User: The target is the bacterial addiction module toxin RelE: MPKIPVVFYRESDGTAPVLDWLDALPAKAQDKCRIKIERLYELGHELRRPEADLLRDGIYELRIGLQGMNYRILYFFHGRTAAVLAHGLVKERVVPSREIELALTRKRRFEQDPERHTYEET

The starting nanobody, numbered sequentially, is: QVQLQESGGGLVQPGGSLRLSCAASGFTFIFVQMSWVRQAPGEGREWVSGIRVGSGSTDYADSVKGRFTIARDNVKNTLYLLMDSLKSDDTAVYYCAKDFKFKASTDVGDYDSWGQGTQVTVSS

The two are predicted to dock like this:
Amino acid sequence: MPKIPVVFYRESDGTAPVLDWLDALPAKAQDKCRIKIERLYELGHELRRPEADLLRDGIYELRIGLQGMNYRILYFFHGRTAAVLAHGLVKERVVPSREIELALTRKRRFEQDPERHTYEET
Amino acid sequence: QVQLQESGGGLVQPGGSLRLSCAASGFTFIFVQMSWVRQAPGEGREWVSGIRVGSGSTDYADSVKGRFTIARDNVKNTLYLLMDSLKSDDTAVYYCAKDFKFKASTDVGDYDSWGQGTQVTVSS
């Protein structure tokens, strides 16, 4: 299977919510997230339970466990061209619906103008 | 365990060239910033160059632009610094460093892992 590019969603003002969320995590958690994001890059649509799962409406969760913490990165696919990281959170039992709705809002914005909502490194 | 090991330092004449290497292990090399940082005698640490492993984006301090080239080997997890047109002001201990943040940073206070350093001496 061809690898799928992994990109970070950005807001219209240029901020990248998943990058900001990741940068606020402890270093070990960031390293664990890095490993799981690499798995998504390598496997794309083939990444499955227990590492990822479909939540609803095209929003998937990437699962990162570390020291009893349940980190989640919500993502969606843009056709076959990218996996887009939309929202990061720490989960207790289930991903709350408002977190999924935030990711869905970002997906809709991204689909309207992918270039504008793709984070670009300088 | 994160390990960074620099090599390739030495004594060169002004105008000479060196290639520094940094062998990296104990972390995923993809989606990380690796940097070269130098410390001259009696000075603080100065960021020299960085590369974003995932995108391949590179950046350089103004003092080394056009003379130094940062590169990586995807397979070997090895970072390089090619130094050309060396000046006496380039004399320093050169460190390989890893940033724990996903966003690129030139602030050496953001780096969480450092090698032991390799000495570069440029003297006539």

Model: All structures and binding effects here are inferred by computation, not observed.

User: What happens on changing the binder's phenylalanine 102 to proline?

Model: Predicted binding is weaker. In CDR3, Phe102 rests against the target's Leu19, Leu22, Gln30, Arg34 and Ile37, and its backbone hydrogen-bonds to Asp23. The proline design has no reliable pose, but losing both the aromatic ring and the backbone NH is a plausible cause.

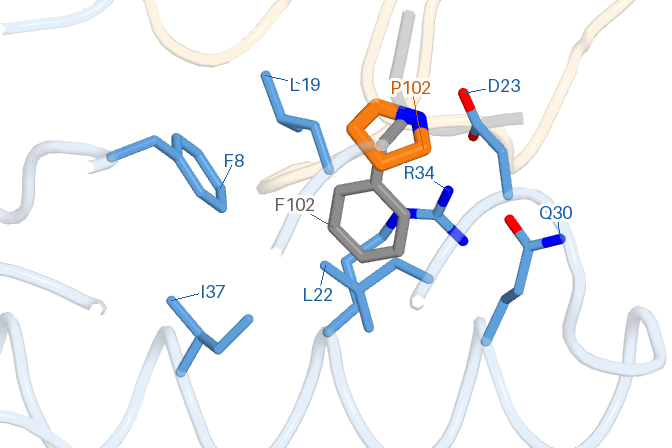
Phenylalanine 102 to proline, overlaid on the earlier pose, with the old side chain gray, the new one orange and target residues, including Leu19, Leu22 and Asp23, blue. These views use one predicted model apiece and draw its polar contacts as dashes; the text counts only contacts that most of the models share.

User: And phenylalanine 100 to leucine?

Model: This is expected to hurt. Phe100, also in CDR3, touches target Ala27 and makes a backbone hydrogen bond to target Arg34. Leucine is still hydrophobic, but its contacts are uncertain, leaving the loss unexplained.

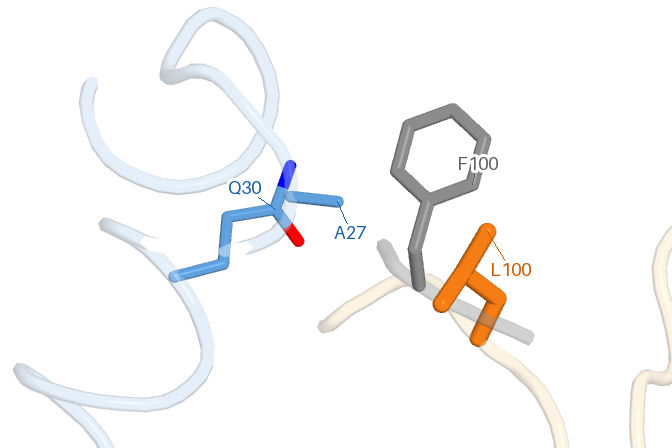
Phenylalanine 100 to leucine, beside target Ala27 and Gln30.

User: What about phenylalanine 102 to arginine?

Model: The calculation disfavors it. No dependable pose emerges, though a charged group probably suits the target's Leu19, Leu22 and Ile37 less well than a nonpolar ring does.

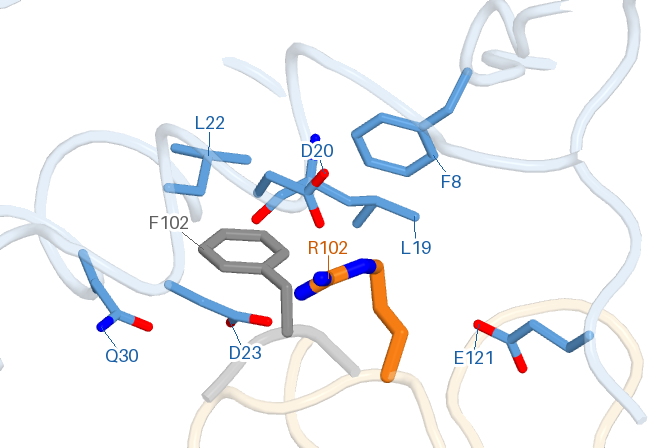
Phenylalanine 102 to arginine, overlaid on the earlier pose near target Leu19, Leu22 and Asp23.

User: In CDR1, how does phenylalanine 31 to isoleucine fare?

Model: It is predicted to diminish binding, so the starting design remains the running best. Phe31 lies against the target's helix at Arg34, Ile37 and Glu38, with a backbone hydrogen bond to Arg34. Branched isoleucine may cover that surface less well, although this design cannot be placed with confidence.

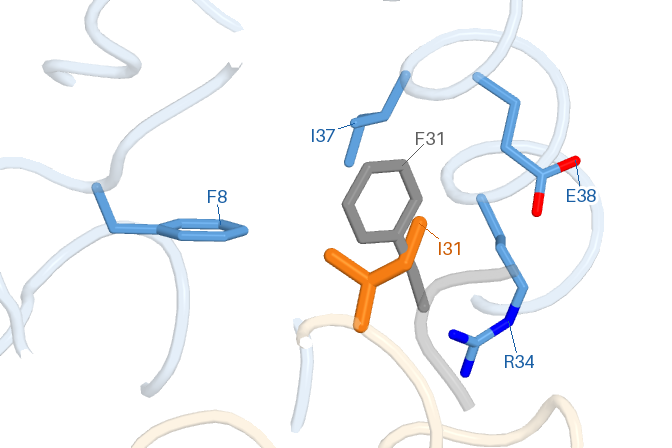
Phenylalanine 31 to isoleucine, with target Arg34, Ile37 and Glu38.

User: What does isoleucine 30 to arginine do?

Model: Predicted binding is stronger, making this the running best. Ile30 leans on target Glu38, whereas Arg30 reaches target Tyr41, lying against it and forming a hydrogen bond. A long side chain with a polar tip seems to suit this spot. Nearby, the binder's Thr28 gains contact with target Arg34, and Phe31 with target Val6.

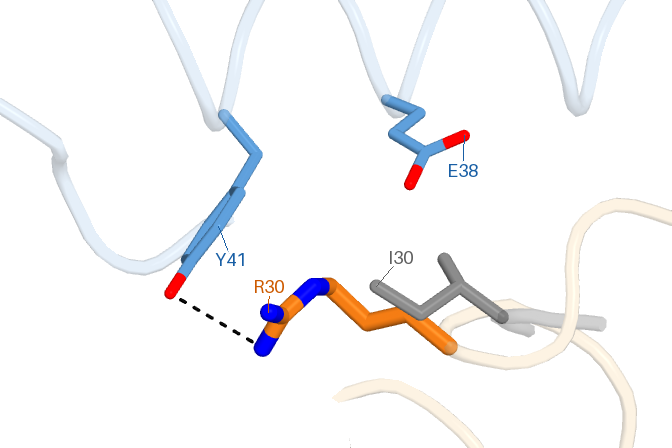
Isoleucine 30 to arginine, beside target Glu38 and Tyr41.

User: With Arg30 kept, what about aspartate 59 to histidine?

Model: The replacement is predicted to be harmless but brings no gain, and is not kept. Asp59, in CDR2, has no lasting contact with the target, and histidine only grazes its Glu121.

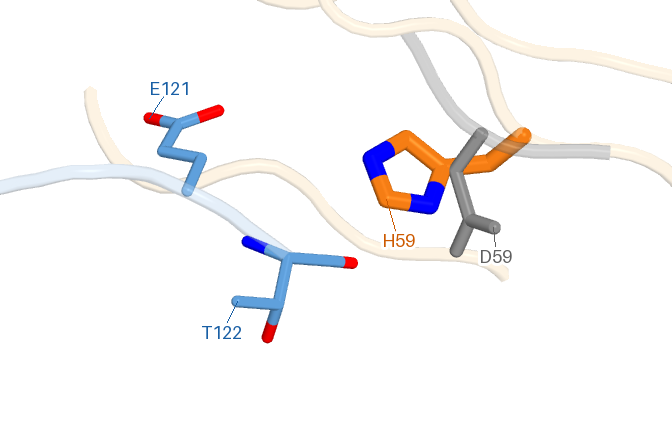
Aspartate 59 to histidine, near target Glu121 and Thr122.

User: Suppose a design combines threonine 28 to serine, valine 32 to alanine and phenylalanine 100 to lysine?

Model: Together they are predicted to boost binding greatly, and all three enter the running best. In CDR1, Ser28 keeps threonine's contacts with target Arg34 and Glu38, adding contact with Ile35 and a hydrogen bond to Glu38. Ala32 only brushes target Arg34, where valine rests against it. Lys100 preserves phenylalanine's contacts with target Ala27 and Gln30 and its backbone bond to Arg34.

Elsewhere, the binder's Lys101 gains a backbone hydrogen bond to target Arg34, and Lys98 regains a salt bridge with target Asp31, though near Arg34's like charge. No single replacement can take the credit.

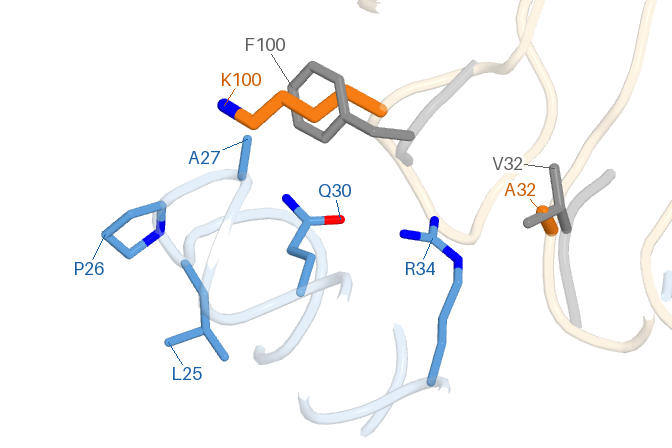
Phenylalanine 100 to lysine and valine 32 to alanine, with target Ala27, Gln30 and Arg34.

User: From there, what about lysine 100 to tyrosine?

Model: Predicted binding is much weaker, so Lys100 stays. Tyrosine meets the same target residues, Ala27 and Gln30, and keeps the backbone bond to Arg34, so the contacts do not explain the drop. Lysine's flexibility or charge may matter.

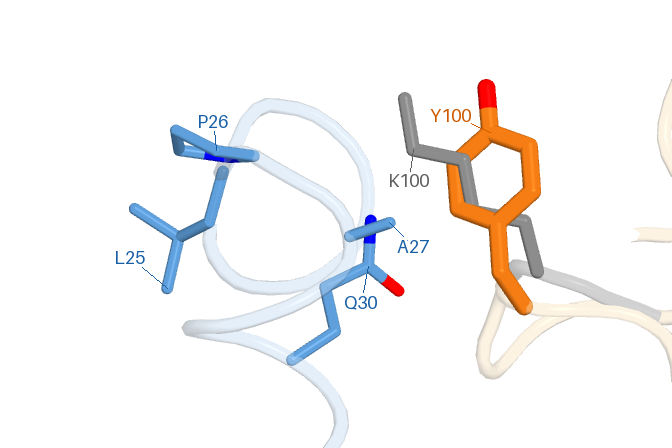
Lysine 100 to tyrosine, near target Pro26, Ala27 and Gln30.

User: How does phenylalanine 102 to leucine compare?

Model: It is expected to hurt badly. Leucine retains contact with the target's Leu19, Leu22 and Arg34 and the backbone bond to Asp23, but no longer reaches Gln30 or Ile37. The binder's Lys101 also loses its bond to target Arg34. Hydrophobicity alone appears insufficient without the ring's size and shape.

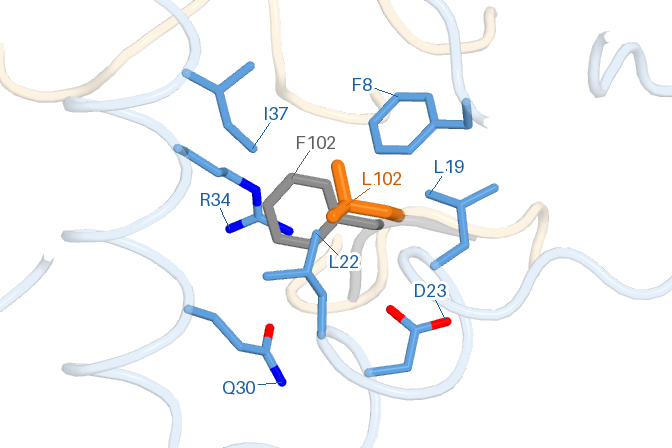
Phenylalanine 102 to leucine, among target Leu19, Leu22, Gln30 and Ile37.

User: What about phenylalanine 31 to leucine, arginine 52 to phenylalanine and lysine 101 to serine together?

Model: The calculation strongly disfavors this design. In the running best, Phe31 spans the target's Val6, Arg34, Ile37, Glu38 and Tyr41, Arg52 in CDR2 forms a salt bridge with target Glu121, and Lys101 touches target Asp23. Removing positive charges beside acidic residues could be costly, as could shrinking Phe31, but the new pose is uncertain and the effects cannot be separated.

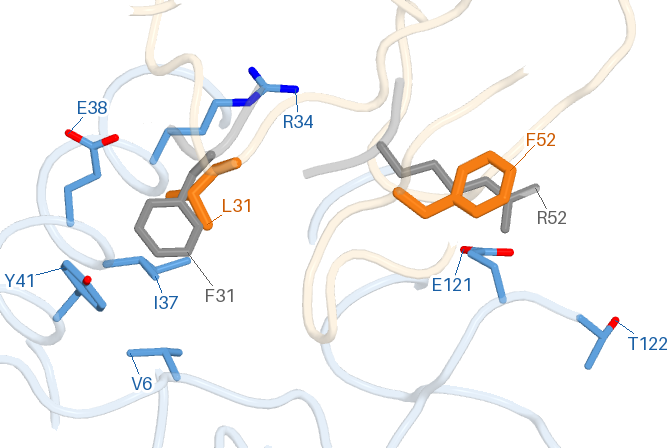
Phenylalanine 31 to leucine and arginine 52 to phenylalanine, with target Ile37, Tyr41 and Glu121.

User: And phenylalanine 102 to asparagine?

Model: It is predicted to be very harmful. Asparagine hydrogen-bonds to the target's Asp23 and Arg34 and still touches Leu19, but gives up Leu22, Gln30 and Ile37. The binder shifts, its Lys100 leaves target Gln30, and both Lys100 and Lys101 lose their backbone bonds to target Arg34. New polar bonds apparently cannot repay the lost packing.

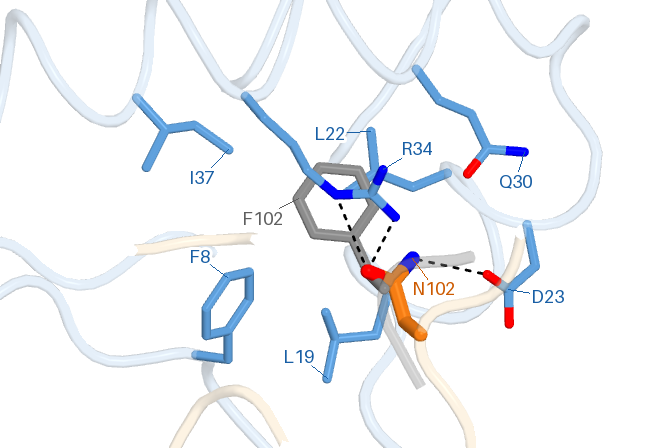
Phenylalanine 102 to asparagine, with target Leu19, Asp23 and Arg34.

User: What comes of valine 53 to leucine?

Model: This is expected to help, and Leu53 joins the running best. Neither residue at this CDR2 position contacts the target consistently, so the interface offers no direct explanation. An effect on the loop's shape is one possibility.

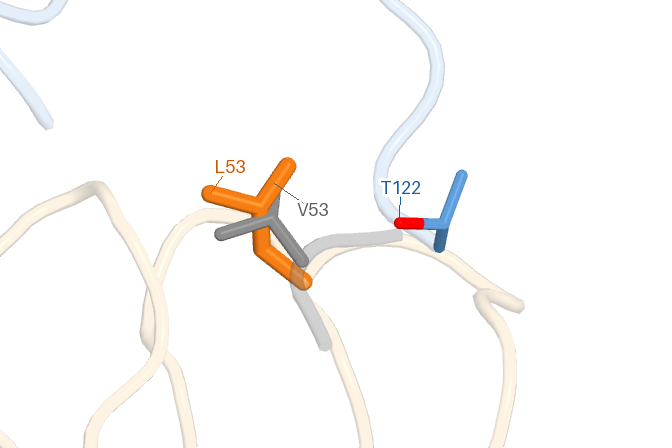
Valine 53 to leucine, with target Thr122.

User: How about phenylalanine 31 to aspartate, lysine 98 to tryptophan and aspartate 99 to tyrosine?

Model: Predicted binding is far weaker. With no trustworthy pose, the reasons are tentative. Aspartate would put a negative charge near target Glu38 in place of a ring, and tryptophan cannot reproduce Lys98's salt bridge with target Asp31. The binder's Asp99 only skims target Arg34, so it has little direct contact to lose.

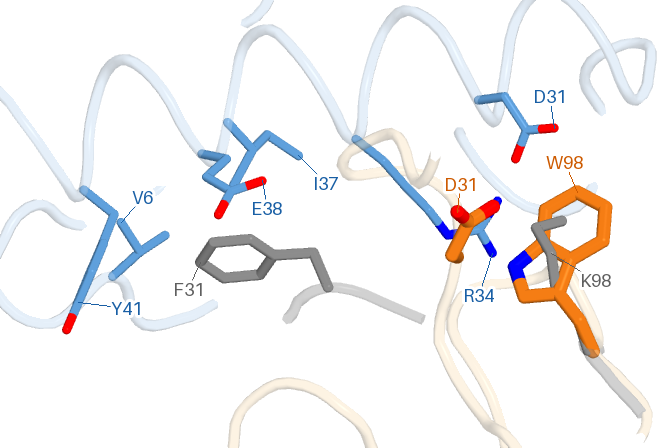
Phenylalanine 31 to aspartate and lysine 98 to tryptophan, overlaid on the earlier pose near target Asp31, Arg34 and Glu38.

User: And phenylalanine 31 to leucine with arginine 52 to histidine and phenylalanine 102 to tyrosine?

Model: The combination is predicted to diminish binding sharply. Leu31 keeps the target's Arg34, Ile37 and Glu38 but misses Val6 and Tyr41. His52 trades the salt bridge with target Glu121 for a hydrogen bond. Tyr102 adds hydrogen bonds to the target backbone at Gln30 and Arg34 but loses Ile37, and the binder's Arg30 loses its bond to target Tyr41. Any of these losses could contribute.

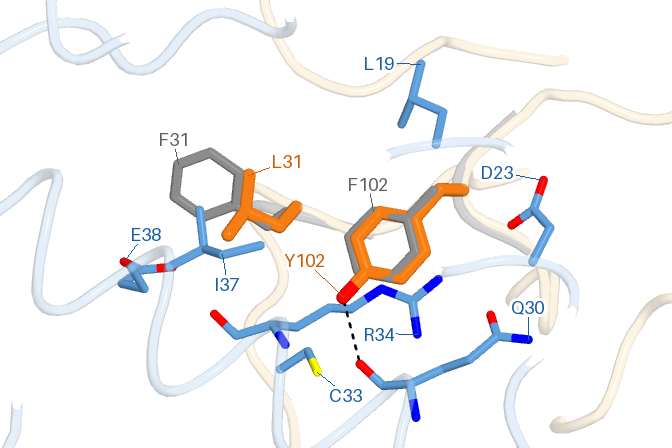
Phenylalanine 102 to tyrosine and phenylalanine 31 to leucine, with target Gln30, Arg34 and Ile37.

User: What about serine 28 to aspartate, arginine 30 to phenylalanine and lysine 100 to histidine?

Model: This design is heavily disfavored by the calculation. In the running best, target Glu38 accepts a hydrogen bond from Ser28 and now also forms a salt bridge with Arg30. Aspartate could repel it, phenylalanine cannot pair with it, and histidine puts a mostly neutral ring by target Ala27 and Gln30. These are inferences, since the pose is unresolved.

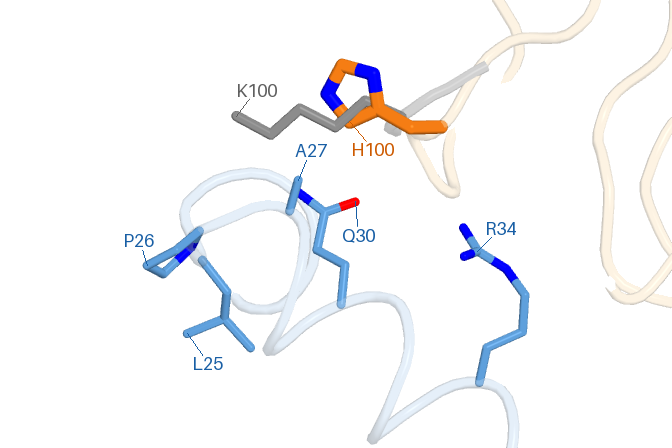
Lysine 100 to histidine, near target Ala27, Gln30 and Arg34.

User: Which design is best overall?

Model: It is the one carrying Ser28, Arg30, Ala32, Leu53 and Lys100, with a confidently modelled interface and much stronger predicted binding than the start.

Its sequence is: QVQLQESGGGLVQPGGSLRLSCAASGFSFRFAQMSWVRQAPGEGREWVSGIRLGSGSTDYADSVKGRFTIARDNVKNTLYLLMDSLKSDDTAVYYCAKDKKFKASTDVGDYDSWGQGTQVTVSS

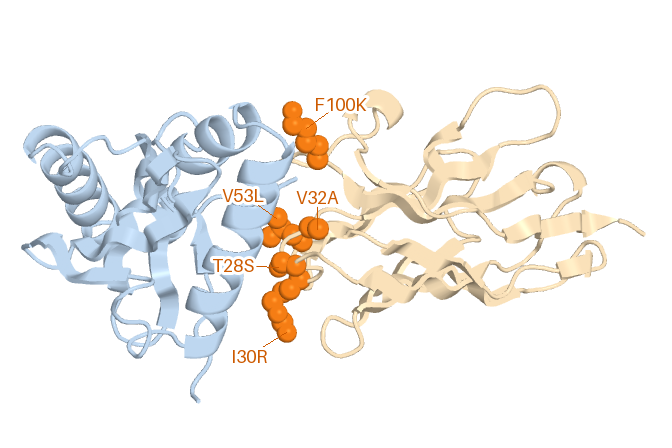
The final complex, with the target pale blue, the binder pale orange and side chains that differ from the start as orange spheres.

User: What does this target want from a binder?

Model: The predictions favor two phenylalanines against the target's helices: Phe102 at Leu19, Leu22 and Ile37, and Phe31 along Arg34, Ile37, Glu38 and Tyr41. Around them, they favor polar partners: a small hydroxyl side chain at 28 for target Glu38, arginine at 30 for target Glu38 and Tyr41, and lysine at 100. Leucine at 53 is favored for unclear reasons.

The best model also pairs the binder's Arg52, Lys98 and Lys103 with target Glu121, Asp31 and Asp20, respectively, although no design tests those pairs alone. Its CDR3 backbone hydrogen-bonds to target Asp23 and Arg34.

The predictions argue against smaller or polar substitutes for either phenylalanine, against tyrosine at 100 and, less certainly, against removing positive charge or adding negative charge beside the target's acidic residues.